# Substitutions in a minibinder against an Actinomadura anti-sigma factor antagonist

The target is an anti-sigma factor antagonist from Actinomadura.

Target sequence: MSGPPTKCGCPHRRPGHTIVALSGALDGAAAPALREHLIGALRHSGRLLILDLREVASADAAGLAVLVGIQRRAAGLGITVRLAAPGPQVAAQLRLTALDRTLTVHPTRDIHAEIAV

Starting binder sequence: MSEEEKEFKEFLRRFRRQVREIIRAAREFGEETDDAEVVSDFAELLRAMIEEARRRRGFSREDREAAARYFREAIREILN

Here is the predicted structure of the unmutated complex.
């Protein structure tokens, strides 16, 4: 019996969830680094990726575009993306762009209590 | 003018500002990074905003069609 044959880069996802806490401003200055960070998170993510927005003070079009791109990539990988705890300004931006409907938004601060296991 | 027309004009003004910000950001990142996926991300965000404008109740069919035409042109600008 040889060792495990799982060294390939298969798209099979682990059960469970991954939480990434974001902070500061989701804006044009932060967008390149944010995009690369979240793409990396998708490579190691479980089937549910939760973006915790509690510490995010603001967002603009460039920051929101990163989230859209991450949702597209996640969908191709079978990963569900959810947004958690946006402040009032960020929540309003999500509503204006309909991202609050595309990416299920959890208003509570305690996202662990709302995750179904 | 009616209250509905005032709300629609205000919505269009705010939406146009957001569209211009998206176009500016797409040109800044696309030209600097030469990353077609970044530009596609901005185009997809704009498509989501177009769908929100189309779903707005309280606007006439004519107003929604005008908004949709305006936003379609904005997508072409981003992708060119």
């Amino acid at each position: 019996m040889s060792g495990p044959p799982t060294k390939c880069g298969c798209p099979h996802r682990r059960p469970g969830h991954t939480i990434v806490a974001l902070s500061g401003a989701l804006d044009g200055a932060a967008a390149p680094a944010l995009r690369e960070h979240l793409i990396g998170a998708l490579r190691h993510s479980g089937r549910l990726l939760i973006l915790d927005l509690r510490e995010v003070a603001s967002a603009d079009a460039a920051g929101l575009a990163v989230l859209v791109g991450i949702q597209r990539r996640a969908a191709g990988l079978g990963i569900t993306v959810r947004l958690a705890a946006p402040g009032p300004q960020v929540a309003a931006q999500l509503r204006l762009t309909a991202l609050d409907r595309t990416l299920t938004v959890h208003p509570t601060r305690d996202i662990h209590a709302e995750i179904a296991v | 003018m009616s209250e509905e027309e005032k709300e629609f004009k205000e919505f269009l003004r705010r939406f146009r500002r957001q569209v211009r910000e998206i176009i500016r950001a797409a040109r800044e990142f696309g030209e600097e990074t030469d990353d077609a996926e970044v530009v596609s991300d901005f185009a997809e965000l704009l498509r989501a905003m177009i769908e929100e404008a189309r779903r707005r109740r309280g606007f006439s069919r004519e107003d929604r069609e005008a908004a949709a035409r305006y936003f379609r042109e904005a997508i072409r600008e981003i992708l060119n």

All structures and binding effects described here come from computed models of the complex, not from measurements.

## 1. F29E and S40A

Together, F29E and S40A are predicted to destabilize the complex. In the parent sequence, Phe29 of the binder's first helix rests on target Gly28, Ala31 and Pro32, while Ser40 of the second helix only grazes target Arg72. The mutant has no reliable pose, and the two effects cannot be separated.

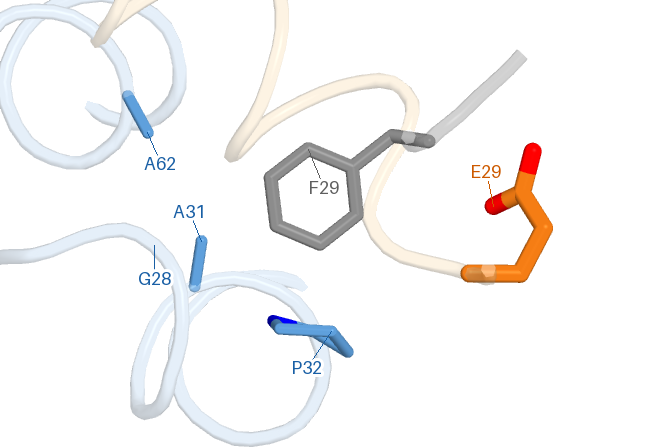
F29E, laid onto the parent's pose, near target Gly28, Ala31, Pro32 and Ala62, with the old side chain gray, the new one orange and target residues blue. In every panel, a dashed line is a polar contact in that particular model; only those that persist from model to model count as bonds in the text.

## 2. F29E

F29E alone gives a poorer predicted binder, again without a dependable pose. The target's Gly28, Ala31 and Pro32 offer a nonpolar surface with no compensating charge, so glutamate probably makes a poor replacement for the ring covering them.

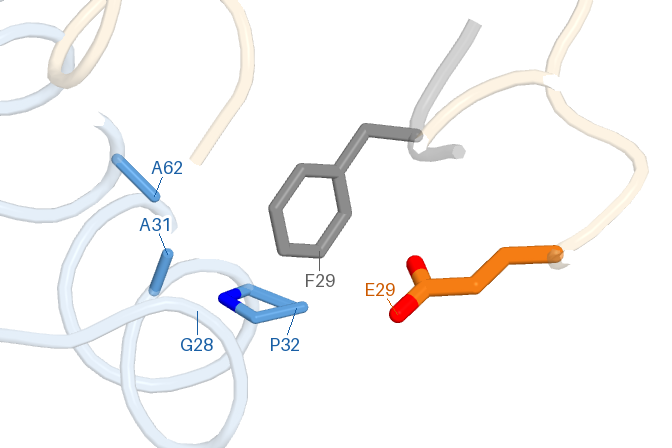
F29E, laid onto the parent's pose, with target Gly28, Ala31, Pro32 and Ala62.

## 3. S40Y and R56M

The S40Y, R56M mutant is inferior by the score. Binder Ser40 has only a glancing contact with target Arg72, and Arg56, in a binder loop, has no consistent partner. The mutant cannot be placed with confidence, and the sparse original contacts do not explain why.

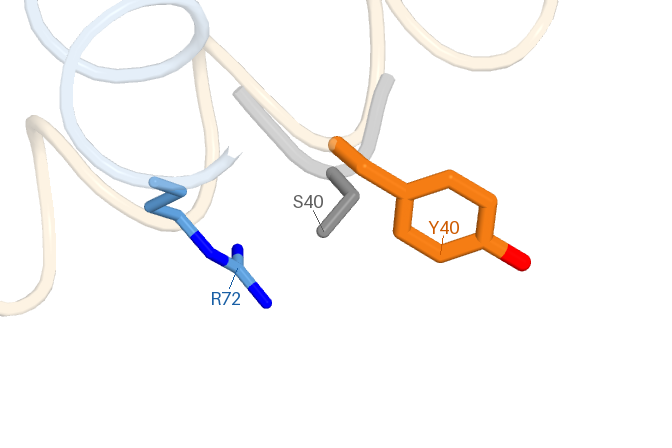
S40Y beside target Arg72.

## 4. M49Y and E52A

Combining M49Y with E52A lowers predicted binding. On the binder's second helix, Met49 lies against target Thr97, and Glu52 touches target Ala98 and forms a salt bridge with target Arg101. A rigid ring replaces a flexible chain as the charge is removed, and either change could account for the mutant's uncertain pose.

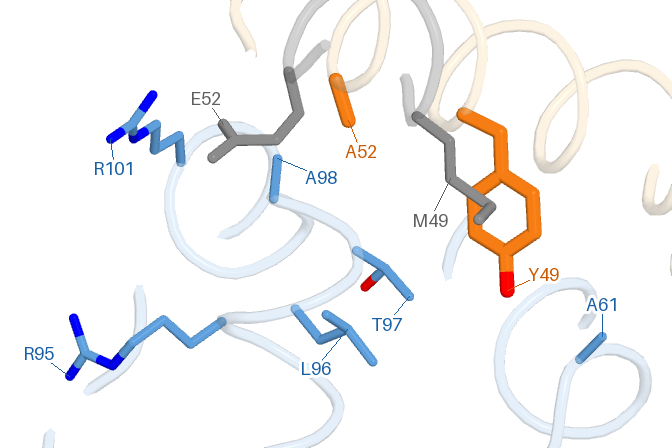
M49Y and E52A with target Leu96, Thr97, Ala98, Arg101 and nearby residues.

## 5. F42L and E44A

F42L with E44A yields a poorer predicted binder. In the parent, Phe42 covers target Ala61, Ala62 and Ala65, and Glu44 leans on target Val68. Both substitutions shrink side chains on the second helix and may leave this nonpolar surface less well covered, although no trustworthy pose is available to confirm it.

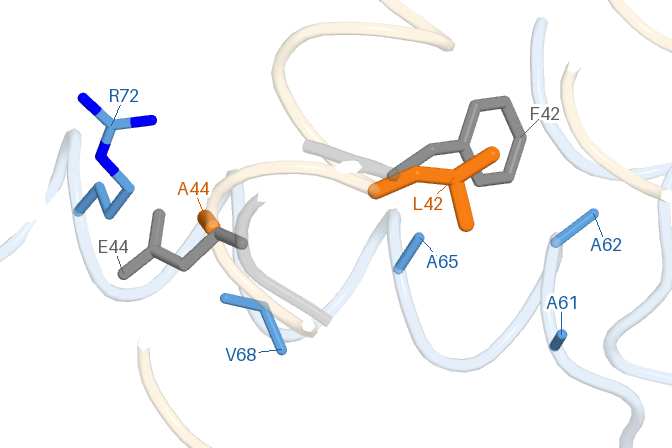
F42L and E44A with target Ala61, Ala62, Ala65, Val68 and Arg72.

## 6. Q18M and D41N

Q18M and D41N together are predicted to stabilize the complex greatly. On the first helix, binder Gln18 only brushes target Ala61, Gln93 and Leu96, whereas Met18 packs against Ala61, Leu64 and Leu96, a nonpolar group suited to methionine.

Binder Asp41 touches target Ala65 and forms salt bridges with target Arg35 and Arg72. Asn41 gives up those bridges, sits against Ala65 and Gly69, and hydrogen-bonds to Arg72. Binder Phe11 also gains contact with target Leu96, and binder Ser40 gains a hydrogen bond to Arg72. This mutant cannot apportion the credit, and both substitutions enter the parent sequence.

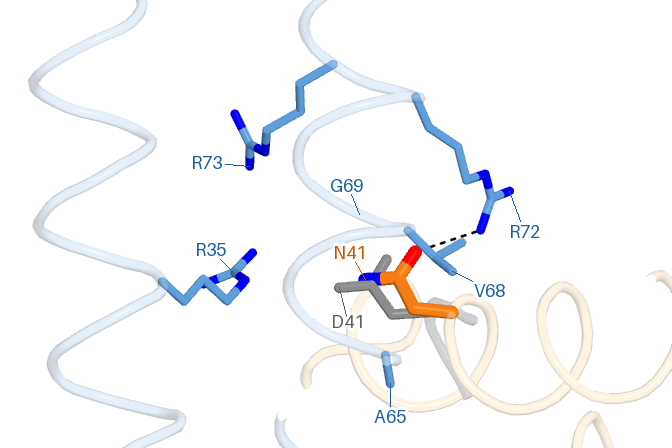
D41N with target Arg35, Ala65, Val68, Gly69, Arg72 and Arg73.

## 7. S40D and N41Q

The S40D, N41Q mutant is far inferior by the score. Both binder positions lose their hydrogen bonds to target Arg72. Asp40 finds no lasting partner despite its complementary charge, and Gln41 keeps target Ala65 but loses Gly69. The geometry of the original short side chains seems to matter, and a new contact between binder Met18 and target Thr97 does not compensate.

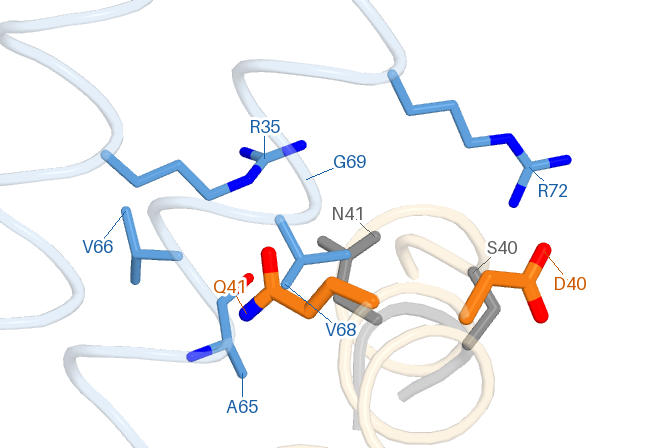
N41Q and S40D with target Arg35, Ala65, Val66, Val68, Gly69 and Arg72.

## 8. F29Y and F42I

Pairing F29Y with F42I is predicted to destabilize the complex severely. The parent's two phenylalanines share target Ala62, with Phe29 also on target Gly28 and Phe42 on target Ala65. No convincing pose emerges once one ring gains a hydroxyl and the other gives way to a shorter, branched chain.

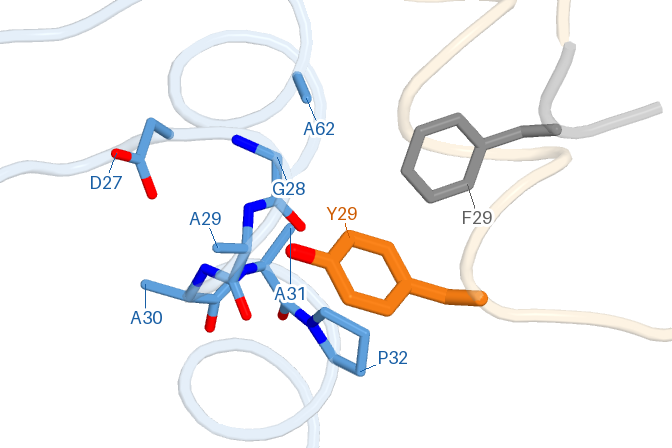
F29Y, laid onto the parent's pose, with target Asp27 through Pro32 and Ala62.

## 9. F29Y

F29Y by itself leaves predicted binding essentially unchanged and is not retained. The binder's ring trades contacts with target Gly28 and Ala62 for Ala31 and Pro32, staying on nonpolar surface. This tolerance implicates F42I, alone or in combination, in the preceding loss.

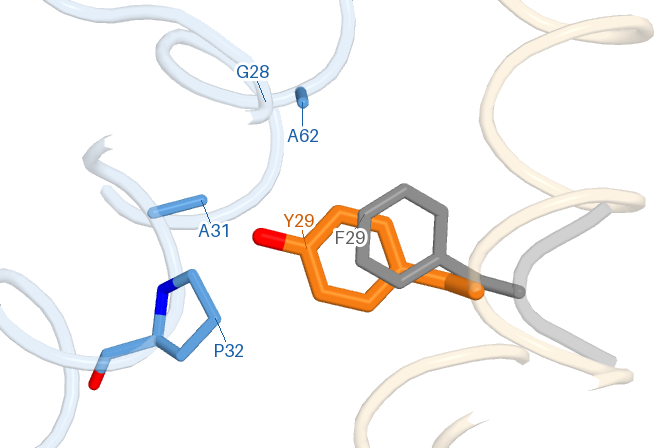
F29Y with target Gly28, Ala31, Pro32 and Ala62.

## 10. F15V and E52M

The F15V, E52M mutant is about level with the parent by the score and is not adopted. Binder Val15 still reaches target Leu96. Met52 keeps target Ala98 but loses the salt bridge to target Arg101, while binder Arg55 no longer sits near that like charge. Binder Met18 gains target Thr97, and binder Glu44 shifts from target Val68 to Arg72. These gains and losses may cancel.

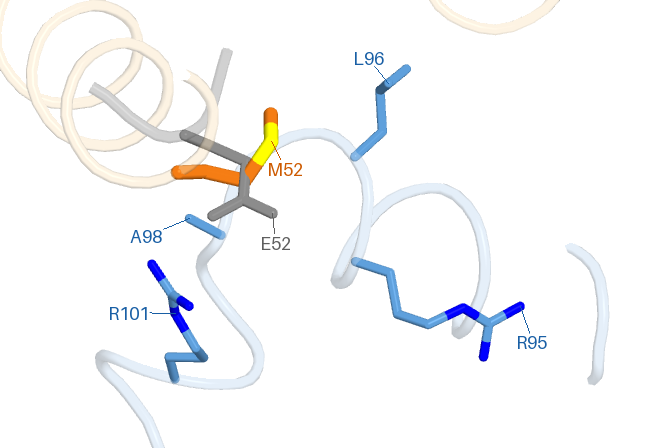
E52M with target Arg95, Leu96, Ala98 and Arg101.

## 11. N41Y

N41Y produces a much poorer predicted binder. The parent's Asn41 fits against target Ala65 and Gly69 while hydrogen-bonding to Arg72. The mutant has no reliable pose, plausibly because tyrosine is too large for so close an approach to the target helix.

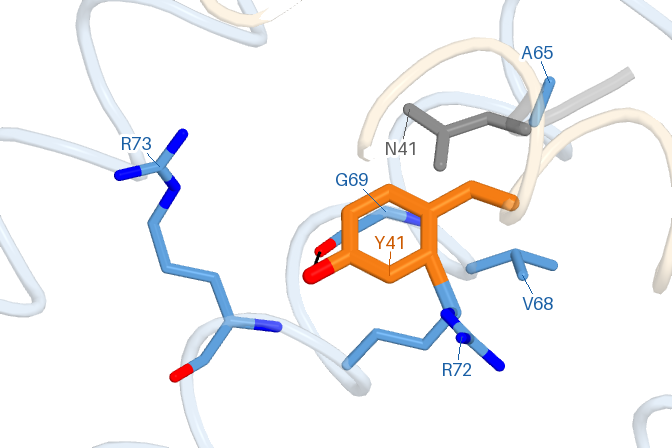
N41Y with target Ala65, Val68, Gly69, Arg72 and Arg73.

## 12. E21Y and F29M

E21Y and F29M are jointly predicted to destabilize the complex. Binder residue 21 only skims target Ala61, whether glutamate or tyrosine. Met29 makes no persistent contact where Phe29 covers target Gly28 and Ala62. Although the substitutions are not separated, this suggests that position 29 needs a flat ring as well as nonpolar character.

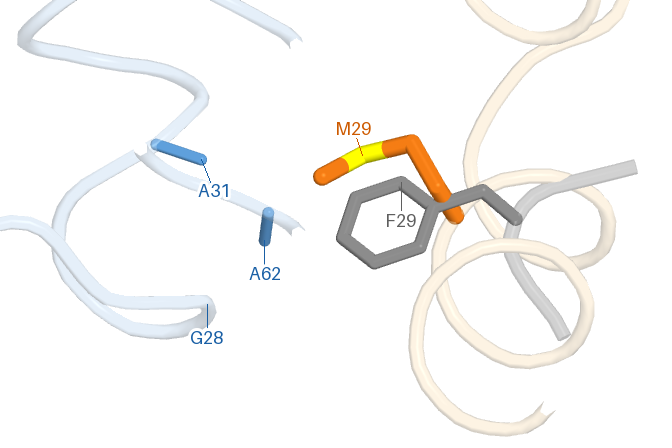
F29M with target Gly28, Ala31 and Ala62.

## 13. E52A

E52A alone is superior by the score and joins the parent sequence. Binder Ala52 forfeits the salt bridge to target Arg101 and only lightly touches Ala98. Binder Arg55 is no longer close to Arg101, and binder Glu44 gains contact with target Arg72.

Relief of the repulsion between arginines may contribute, but mutant 10 shows the same relief with no net gain, so the contacts explain this only partly. The result also casts suspicion on M49Y in mutant 4, although that mutant has a different parent.

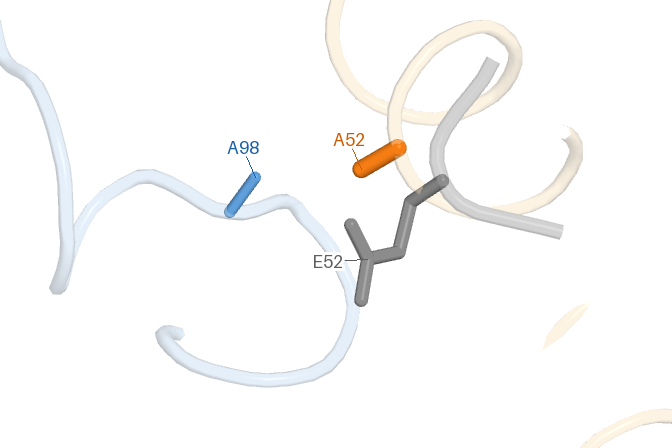
E52A beside target Ala98, with the old binder laid onto the new pose.

## 14. N41D

Restoring aspartate with N41D is predicted to destabilize the complex sharply. Binder Asp41 retains target Ala65 and Gly69 and forms a salt bridge with Arg72, and binder Ala52 settles onto target Ala98. However, binder Phe15 loses target Leu96, and binder Glu37 loses its bridge to target Arg35.

Aspartate and asparagine are nearly the same size, so charge is the likely cause. Stripping water from a carboxylate pressed against alanine and glycine may cost more than the salt bridge returns. This reversal supports a contribution from Asn41 in mutant 6.

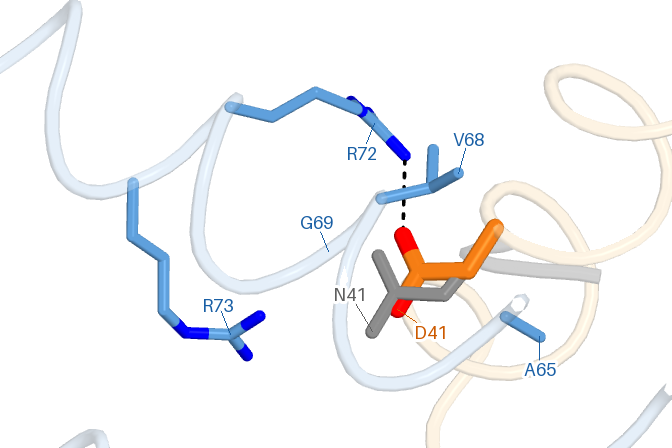
N41D with target Ala65, Val68, Gly69, Arg72 and Arg73.

## 15. F29E

In the current parent, F29E gives a far poorer predicted binder. Binder Phe29 here spans target Gly28, Ala31, Pro32 and Ala62, and the mutant cannot be positioned reliably. As in mutant 2, a charge appears ill suited to this patch, even with the gains made elsewhere.

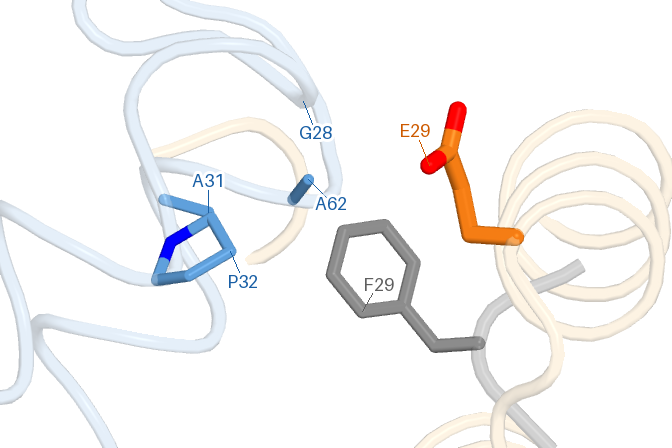
F29E, laid onto the parent's pose, beside target Gly28, Ala31, Pro32 and Ala62.

## 16. R14D and M49F

By the score, R14D with M49F is greatly inferior. The shorter Asp14 loses the contact that binder Arg14 makes with target Leu96. Phe49 still touches target Thr97, as Met49 does, but the binder shifts: its Phe15, Met18 and Leu45 lose target Leu96, Ala61 and Thr97, respectively. Either substitution could be responsible, though an aromatic residue at position 49 also accompanies the loss in mutant 4.

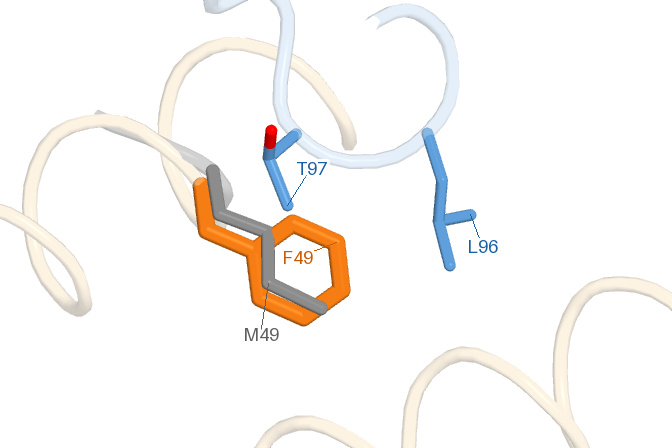
M49F with target Leu96 and Thr97.

## 17. A48I and E51R

A48I and E51R together make a better predicted binder, and both are carried forward. On the second helix, binder Ala48 scarcely reaches target Thr97 and Ala98, whereas Ile48 packs against Val68, Ala98 and Leu99. Binder residue 51 has no regular target contact before or after, and a backbone hydrogen bond between binder Ser40 and target Arg72 is lost. Fuller nonpolar packing by isoleucine is the likelier explanation, but neither substitution is tested alone.

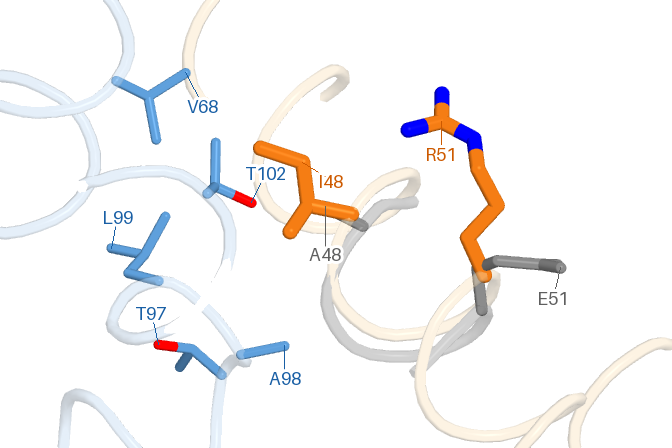
A48I and E51R with target Val68, Thr97, Ala98, Leu99 and Thr102.

## 18. M18Q

The reversal M18Q is predicted to destabilize the complex and is not kept. Binder Met18 contacts target Ala61, Leu64, Leu96 and Thr97, of which Gln18 retains only Thr97. A polar amide appears less suited to this largely hydrophobic site, suggesting that methionine also contributes to the gain in mutant 6.

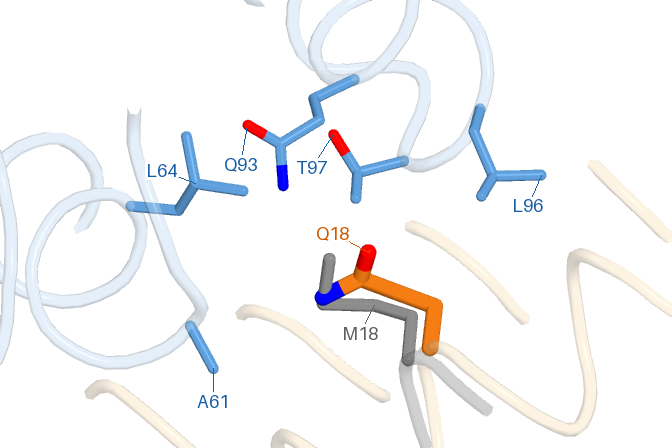
M18Q with target Ala61, Leu64, Gln93, Leu96 and Thr97.

## Final design and interface requirements

Mutant 17 is the best design overall. It carries Q18M, D41N, A48I, E51R and E52A, has a confidently modelled interface, and is a far better predicted binder than the starting sequence.

Final binder sequence: MSEEEKEFKEFLRRFRRMVREIIRAAREFGEETDDAEVVSNFAELLRIMIRAARRRRGFSREDREAAARYFREAIREILN

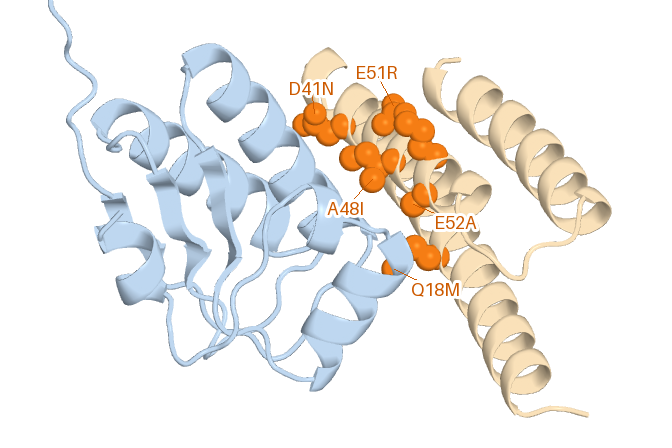
The final complex, with the target pale blue, the binder pale orange and side chains that differ from the start as orange spheres.

The predictions favor broad nonpolar coverage of the target by two binder helices. On the first, methionine at position 18 fills the site around target Leu64 and Leu96, and an aromatic ring at position 29, phenylalanine or tyrosine, covers the patch around target Pro32. On the second, Phe42 covers target Ala62 and Ala65, while Leu45, Ile48 and Met49 span the surface from Val68 to Thr97, Ala98 and Leu99. Leu45 is never varied, and support for the other three comes from paired substitutions.

At binder position 41, the predictions favor a small, neutral side chain, asparagine, that fits against target Ala65 and Gly69 and hydrogen-bonds to Arg72 alongside binder Ser40. The binder's Asp35 and Glu37 pair with target Arg35, and Glu37 also with Arg73, although neither is tested. Salt bridges are not always an advantage, since alanine is preferred to glutamate at binder position 52.

The clearest substitutions to avoid in the binder are glutamate at 29, aspartate or tyrosine at 41, and glutamine at 18. With less certainty, the predictions also disfavor methionine at 29, glutamine at 41, aliphatic replacements for Phe42 and aromatic residues at 49.